# Tuning a minibinder against a bacterial pyrethroid hydrolase

The binder covers a largely hydrophobic surface of a bacterial pyrethroid hydrolase, where helices and loops present prolines, leucines and isoleucines among a few polar and charged side chains. It is a 65-residue minibinder that meets this surface with its second and third helices.

Target sequence: MSTYVLVHGAWHTGAEFEPVAAAIRKAGHVVHTPTIRGNRPGDRKDSGLAEAIQSIVDYLAEHNLSDIVLVGHSYGGMIITGVADAAASRIRRLVYWNAFVPNNGECLNDMVPPTYLGLFDAIAAERGDGSVVLPFPIWREAFINDADLETAQRAYDVLNPHPLKTFQDKIALKTNPAEMQIAKSYVNCTEDTAMPHGLPWHPRLSQKLGLFRLVQVAGSHELCFTNPARLAQAFLDAGRD

Starting binder sequence: SEFEELLKEFNPEEQKFIRKQFKKQSPILINMLIKKGKTPEEVEQGHRDFVKFMMKLMRLFFAWL

This is the structural model for those sequences.
């Protein structure tokens, strides 16, 4: 029996992980699916990365969680890295699922194709509240490319505007991921097209972890919607002792 | 060029936006590839892939607006 904490990506809340969490619980584990500060519909959208990281640090303390398997998806890689730097003693293993892996002084925007920066800046400027939304056609074609239209639309309807500042803020770390004394895993969905062929999640970002356990799994960037059972098994494989 | 050919499917205002983004983004991508130790040939291929990816995203973005 292990305790898993599943940290969502941009535009999501913890609710989208519940089908995955249910499958992991059925395997005999405790699972938490917190929502990062800034990601609820009613949250302020001008908040930054440090505040987002602190919200998960606070969650772990509030729930008295230790010896955890801490999982981060996409943007959630920035969060779990910051949490690990602040609260290493609570964590047994970090699991990055098609997630960003920052060194000290990097921001999420340093690791994405520059095209996303331009699009997100334009969208946020038009919205005026500090948030960015993901356009449905980009969601459909690049993020949830393993779904039919009905599934893609239902999943899109639960997404929320995301605070752009969290993509721009540089992370402050005392210890880079490769030097952290925490065991690490990378779960790579092999059909993820949110990152182009020349700038893949794995091995480009995962190699920044140093030594890590690799789990390859078929699916898109959004496998939590399209096959939660398969993703749950990948998390169990990645999280084993 | 492949960039100029792909750009033809967009209207004049869209082309202006895309050219501004390309001018800003192309050097950033090239520098990222060089820092990763890519050969000149790999940098050229990476840049062609970037152009295709950029144009795909721009097509989707403008269709959404």
């Amino acid at each position: 029996m292990s305790t898993y904490v599943l940290v969502h990506g941009a535009w999501h809340t913890g609710a989208e992980f519940e089908p995955v969490a249910a499958a992991i619980r059925k395997a005999g584990h405790v699972v938490h699916t917190p929502t990062i500060r800034g990601n609820r519909p009613g949250d302020r959208k001008d908040s930054g990365l440090a505040e987002a990281i602190q919200s998960i640090v606070d969650y772990l303390a509030e729930h008295n969680l230790s010896d955890i398997v801490l999982v981060g998806h996409s943007y959630g890689g920035m969060i779990i890295t910051g949490v690990a730097d602040a609260a290493a003693s609570r964590i047994r293993r970090l699991v990055y699922w098609n997630a960003f892996v920052p060194n000290n002084g990097e921001c999420l925007n340093d690791m994405v194709p520059p095209t996303y920066l331009g699009l997100f800046d334009a969208i946020a400027a038009e919205r005026g509240d500090g948030s960015v939304v993901l356009p449905f056609p980009i969601w459909r074609e690049a993020f949830i490319n393993d779904a039919d239209l009905e599934t893609a639309q239902r999943a899109y309807d639960v997404l929320n505007p995301h605070p752009l500042k969290t993509f721009q803020d540089k992370i402050a770390l005392k210890t880079n991921p490769a030097e952290m004394q925490i065991a690490k895993s990378y779960v790579n969905c092999t059909e993820d097209t949110a990152m182009p062929h020349g700038l893949p999640w794995h091995p480009r970002l995962s190699q920044k972890l140093g030594l890590f356990r690799l789990v390859q799994v078929a699916g898109s960037h959004e496998l939590c919607f399209t096959n939660p059972a398969r993703l749950a098994q990948a998390f169990l494989d990645a999280g084993r002792d | 060029s492949e960039f100029e050919e792909l750009l033809k499917e967009f209207n004049p205002e869209e082309q202006k936006f895309i050219r501004k983004q390309f001018k800003k983004q192309s050097p950033i991508l090239i520098n990222m590839l060089i820092k990763k130790g890519k050969t000149p040939e790999e940098v050229e291929q990476g840049h062609r892939d970037f152009v295709k990816f950029m144009m795909k995203l721009m097509r989707l973005f403008f269709a959404w607006l």

All structures and binding effects here are computed, not measured, and may be mistaken. Each mutant is made from and compared with the working design, the best so far.

## 1. Phe61 to Tyr

Q: The binder's Phe61, in helix 3, rests against the target's Leu119 and Ile123. What happens when it becomes Tyr?

A: The mutant ranks better and becomes the working design. Tyr61 touches the same two residues, so the contacts do not explain the benefit of its added hydroxyl.

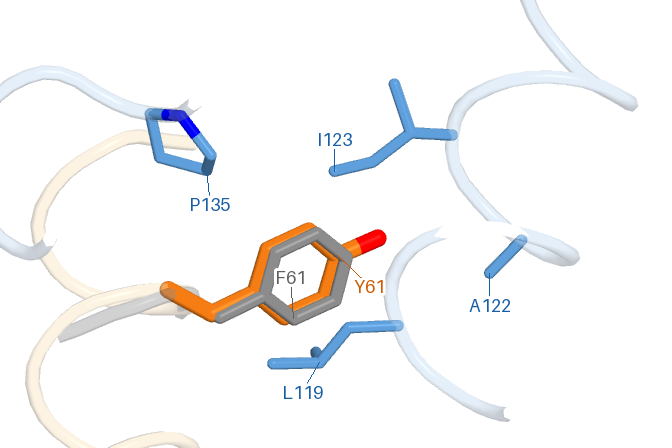
Phe61 to Tyr, with the old side chain gray, the new one orange, and the target's Leu119, Ala122, Ile123 and Pro135 blue. Dashes in these pictures mark polar contacts in a single prediction; some don't hold up in repeat predictions, and the text doesn't count them.

## 2. Phe50 to Trp

Q: Phe50, in binder helix 3, only grazes the target's Pro114 and Thr115. How does Trp fare there?

A: It comes out ahead in the prediction and is kept. Trp50 lies against Pro114 and hydrogen-bonds to Thr115. The binder's Gln25 loses its hydrogen bonds to Thr115, and its Met32 leaves Pro114, but a larger ring with its own hydrogen-bond donor seems to outweigh those losses.

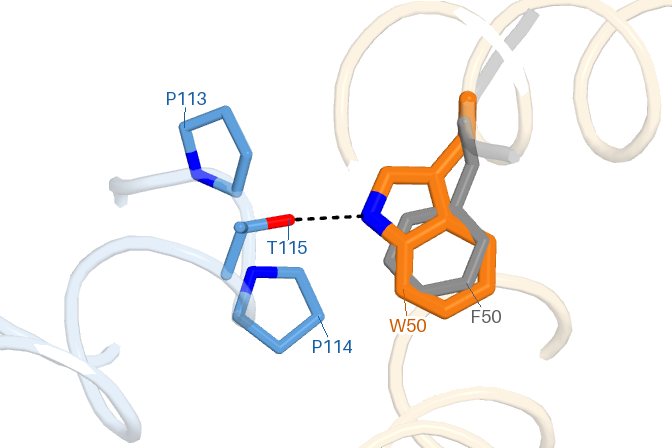
Phe50 to Trp beside the target's Pro113, Pro114 and Thr115.

## 3. Met54 to Phe

Q: Met54, in binder helix 3, leans on the target's Thr115. What does Phe do in its place?

A: The mutant ranks worse, so Met54 stays. Phe54 still touches Thr115, and the binder's Gln25 regains its hydrogen bonds there, but Trp50 comes off the target's Pro114. The rigid ring may crowd that tryptophan, one helical turn away.

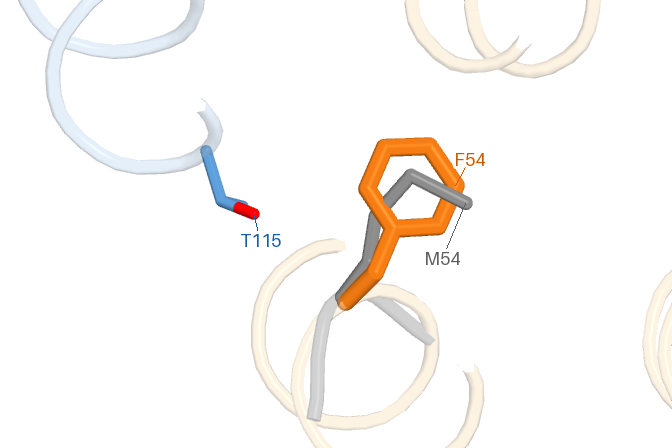
Met54 to Phe beside the target's Thr115.

## 4. Trp64 to Val

Q: Near the end of binder helix 3, Trp64 spans the target's Ile123, Val133, Pro135 and Pro137. What follows from a mutation to Val?

A: It is strongly disfavored by the calculation and is dropped. The mutant cannot be placed reliably on the target, so its contacts are unknown. Valine is probably too small to cover this broad hydrophobic patch.

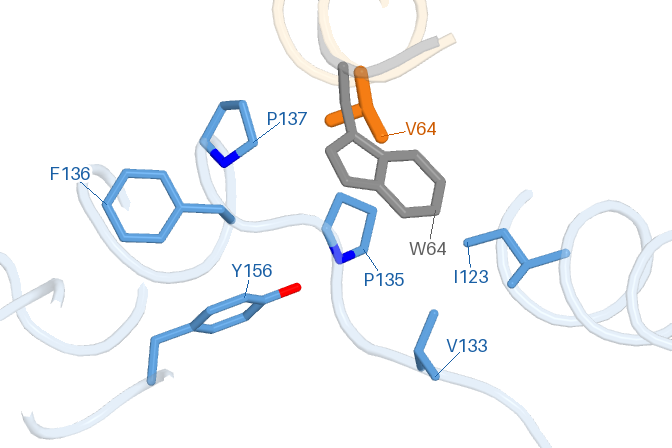
Trp64 to Val, overlaid on the working design's pose, with target residues including Ile123, Val133, Pro135 and Pro137.

## 5. Leu57 to Phe

Q: Leu57, in binder helix 3, sits among the target's Thr115, Tyr116, Leu119 and Ile138. How does Phe compare?

A: It comes out far behind in the prediction, and Leu57 remains. Phe57 loses Leu119 and reaches the target's Ala142, while the binder's Gln25 and Phe53 gain contacts with Thr115. A flat ring likely fits this central site less well than branched leucine.

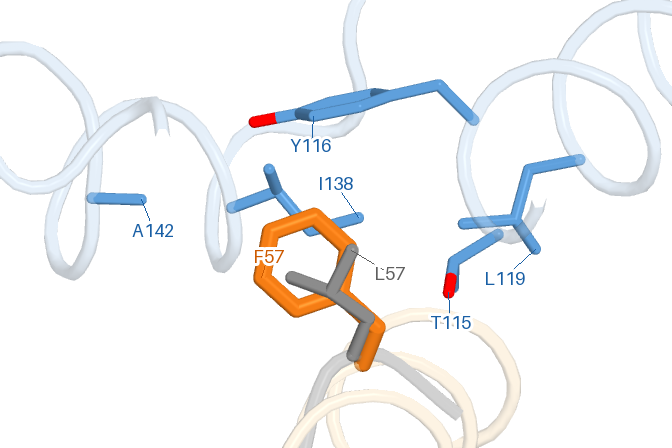
Leu57 to Phe among the target's Thr115, Tyr116, Leu119, Ile138 and Ala142.

## 6. Tyr61 to Phe

Q: The binder's Tyr61 touches the target's Leu119 and Ile123. What if it returns to Phe, now that the binder carries Trp50?

A: The mutant ranks far worse, so Tyr61 stays. Phe61 keeps both partners, again leaving the difference unexplained by contacts. Both comparisons favor the hydroxyl, perhaps because it suits a ring tip partly exposed to water.

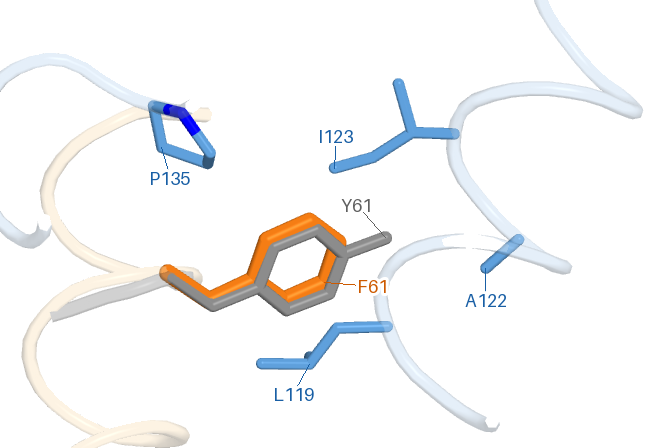
Tyr61 to Phe near the target's Leu119, Ala122, Ile123 and Pro135.

## 7. Trp64 to Lys

Q: The binder's Trp64 covers the target's Ile123, Val133, Pro135 and Pro137. What is the effect of Lys here?

A: This mutant comes out far behind in the prediction and is set aside. Lys64 finds no lasting contact, although binder helix 2 gains contacts with the target's Thr115, Gly118 and Leu119. As with valine, the likely cost is losing the wide, nonpolar indole face.

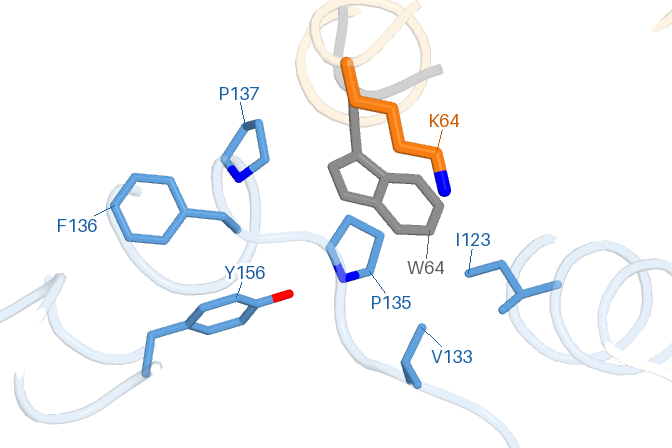
Trp64 to Lys with target residues including Ile123, Val133, Pro135 and Pro137.

## 8. Lys36 to Asp

Q: Lys36, in binder helix 2, hydrogen-bonds to the backbone of the target's Gly198 and lies against its Arg204. What happens with Asp?

A: The mutation is strongly favored by the calculation and joins the working design. Asp36 gives up the hydrogen bond but still touches Arg204. Placing a negative charge where a positive one sat beside the arginine probably turns repulsion into attraction.

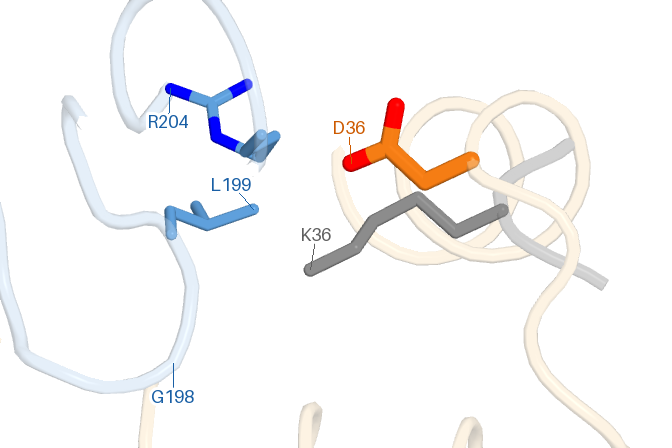
Lys36 to Asp near the target's Gly198, Leu199 and Arg204.

## 9. Met54 to Phe

Q: The binder's Met54 still rests on the target's Thr115. How does Phe fare in a binder that now has Asp36?

A: It again ranks worse and is not kept. Phe54 touches Thr115, the binder's Gln25 recovers its hydrogen bonds there, and Trp50 loses the target's Pro114. The repeat suggests a local packing problem, independent of the charge change.

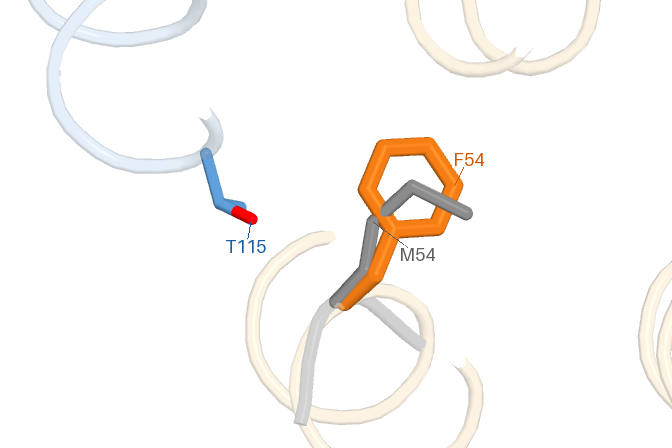
Met54 to Phe next to the target's Thr115.

## 10. Gln25 to Phe

Q: Gln25, in binder helix 2, touches the target's Pro114 and hydrogen-bonds to its backbone. What does a mutation to Phe bring?

A: It is disfavored by the calculation, so Gln25 stays. Phe25 meets the target's Pro114, Leu117 and Gly118, while the binder's Gln21 reaches Gly118 and its Met32 reaches Pro114. The extra packing apparently does not repay the lost hydrogen bond.

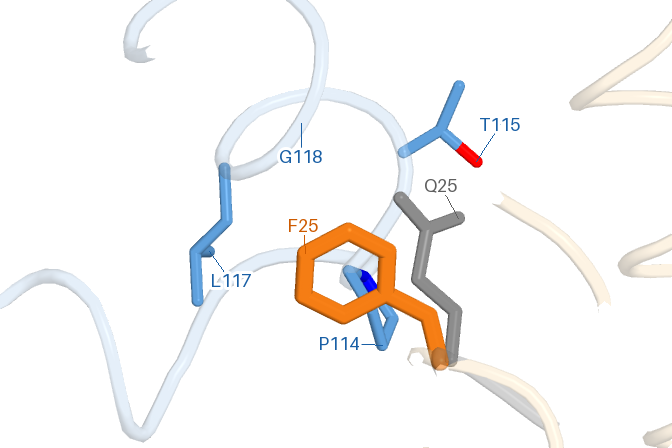
Gln25 to Phe beside the target's Pro114, Thr115, Leu117 and Gly118.

## 11. Leu29 to Glu

Q: Leu29, in binder helix 2, sits against the target's Pro114. What if it becomes Glu?

A: The mutant comes out behind in the prediction and is dropped. Glu29 still touches Pro114, but a carboxylate, which prefers water, is probably a poorer neighbor for the nonpolar proline ring.

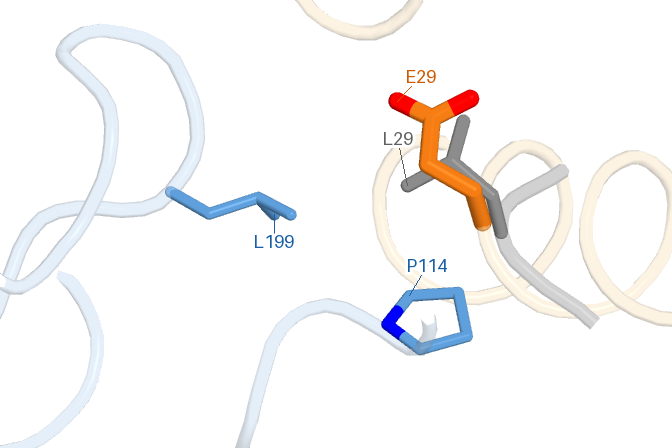
Leu29 to Glu near the target's Pro114 and Leu199.

## 12. Gln21 to Thr

Q: Gln21, in binder helix 2, just brushes the target's Gly118. How does Thr compare?

A: It ranks worse, and Gln21 remains. Thr21 has no stable target contact. The binder's Phe17 loses the target's Ala122, though its Gln25 and Leu29 gain contacts. Threonine, branched close to the backbone, suits helices less well and may shift this one.

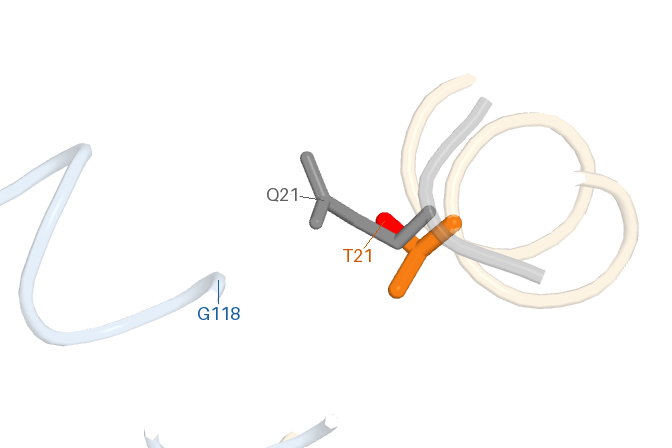
Gln21 to Thr beside the target's Gly118.

## 13. Glu13 to Lys

Q: Glu13, in binder helix 2, has no lasting contact with the target. What does reversing its charge with Lys do?

A: The mutant ranks about the same, and the working design is unchanged. Lys13 also finds no steady partner, which probably explains why charge matters little here.

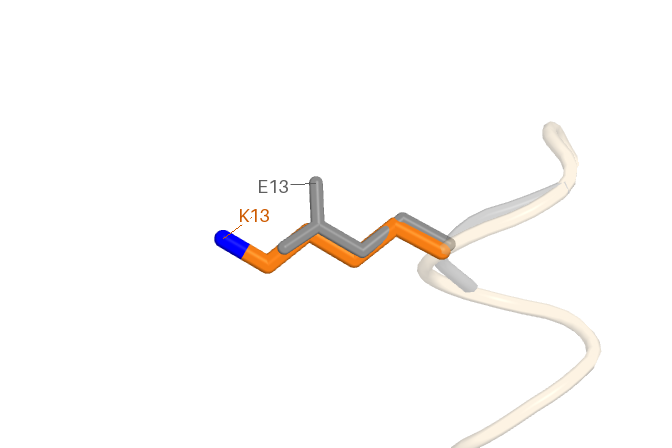
Glu13 to Lys, with no target residue close enough to be drawn.

## 14. Leu60 to Val

Q: Leu60, in binder helix 3, meets the target's Pro137, Ile138 and Glu141. What happens with Val?

A: The calculation strongly disfavors it, so Leu60 stays. Val60 keeps Pro137 and Ile138 but misses Glu141, and the binder's Trp64 loses the target's Ile123. Leucine's length seems both to fill its own site and to help seat the tryptophan.

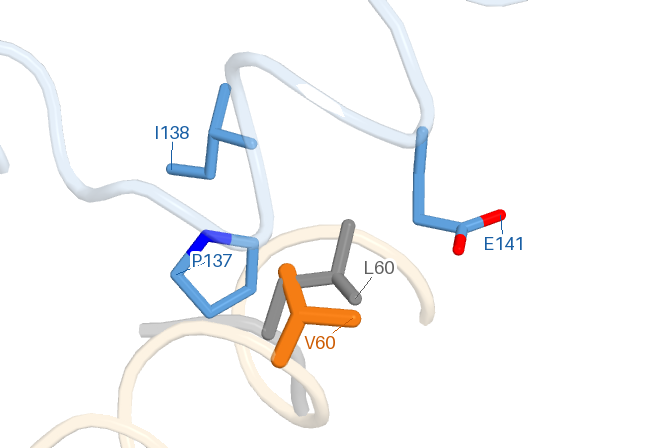
Leu60 to Val beside the target's Pro137, Ile138 and Glu141.

## 15. Leu29 to Ser

Q: The binder's Leu29 contacts the target's Pro114. How does the small, uncharged Ser fare?

A: It comes out behind in the prediction and is not kept. Ser29 still touches Pro114, and the binder's Gln25 adds a hydrogen bond to the backbone of the target's Thr115. Together with the Glu result, this suggests a preference for a hydrophobic side chain.

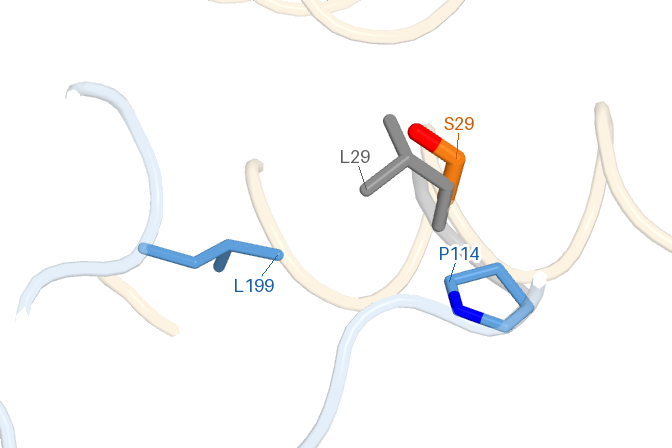
Leu29 to Ser near the target's Pro114 and Leu199.

## 16. Met32 to Ile

Q: Met32, in binder helix 2, rests on the target's Met111 and Leu199. What is the effect of Ile?

A: The two come out about level in the prediction, and Met32 is retained. Ile32 only skims the target's Asp110, Val112, Pro114, Leu199 and Arg204, so close packing here may matter little.

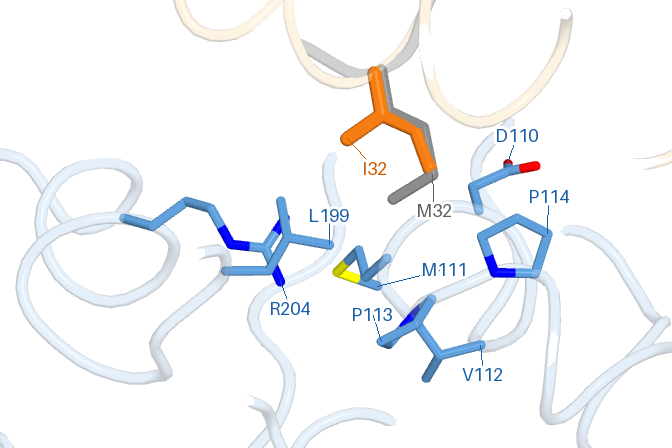
Met32 to Ile with target residues including Met111, Pro114, Leu199 and Arg204.

## 17. Phe17 to Trp

Q: Phe17, in binder helix 2, lies on the target's Ala122. What changes with Trp?

A: The mutant ranks about the same, so Phe17 stays. Trp17 touches the target's Leu119 instead, while the binder's Met58 loses that residue. One contact may simply replace another.

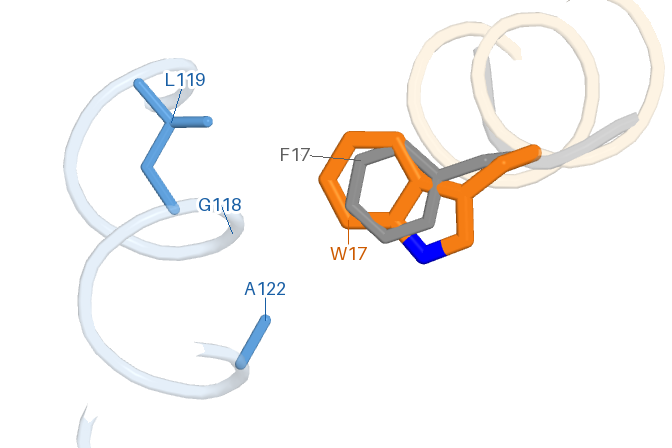
Phe17 to Trp near the target's Gly118, Leu119 and Ala122.

## What this target wants from a binder

The best design carries Phe61 to Tyr, Phe50 to Trp and Lys36 to Asp. It ranks far better than the start, and its interface is predicted with confidence.

Final binder sequence: SEFEELLKEFNPEEQKFIRKQFKKQSPILINMLIKDGKTPEEVEQGHRDWVKFMMKLMRLYFAWL

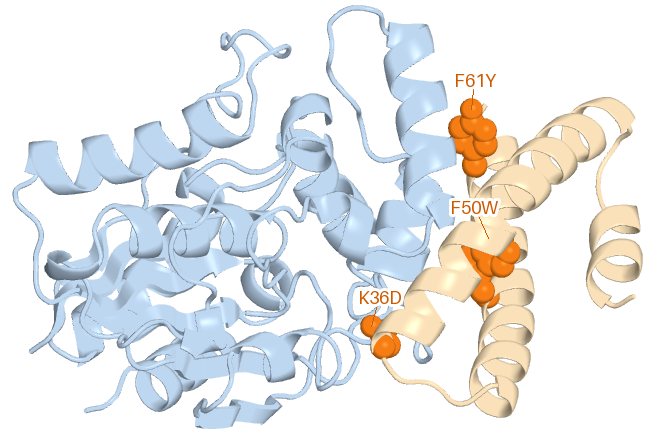
The final complex, with the target pale blue, the binder pale orange, and the mutated side chains Asp36, Trp50 and Tyr61 as orange spheres.

The predictions favor an interface carried by a closely fitted hydrophobic face on binder helix 3. Leu57 and Leu60 meet the target around Ile138, Tyr61 lies on its Leu119 and Ile123, and Trp64 spreads over the patch around its Pro135. At the other end, the binder's Trp50 combines packing with a hydrogen bond to the target's Thr115, alongside a flexible Met54.

On binder helix 2, they favor a hydrogen-bonding Gln25 and a nonpolar Leu29 at the target's Pro114, and an acidic residue at position 36 facing its Arg204. Binder positions 13, 17 and 32 tolerate the one alternative tried at each.

In the binder, the predictions argue against Phe at 25, 54, 57 or 61, smaller side chains at 60 or 64, polar ones at 29, Thr at 21 and a positive charge at 36. They favor matching shape and charge over simply adding contacts.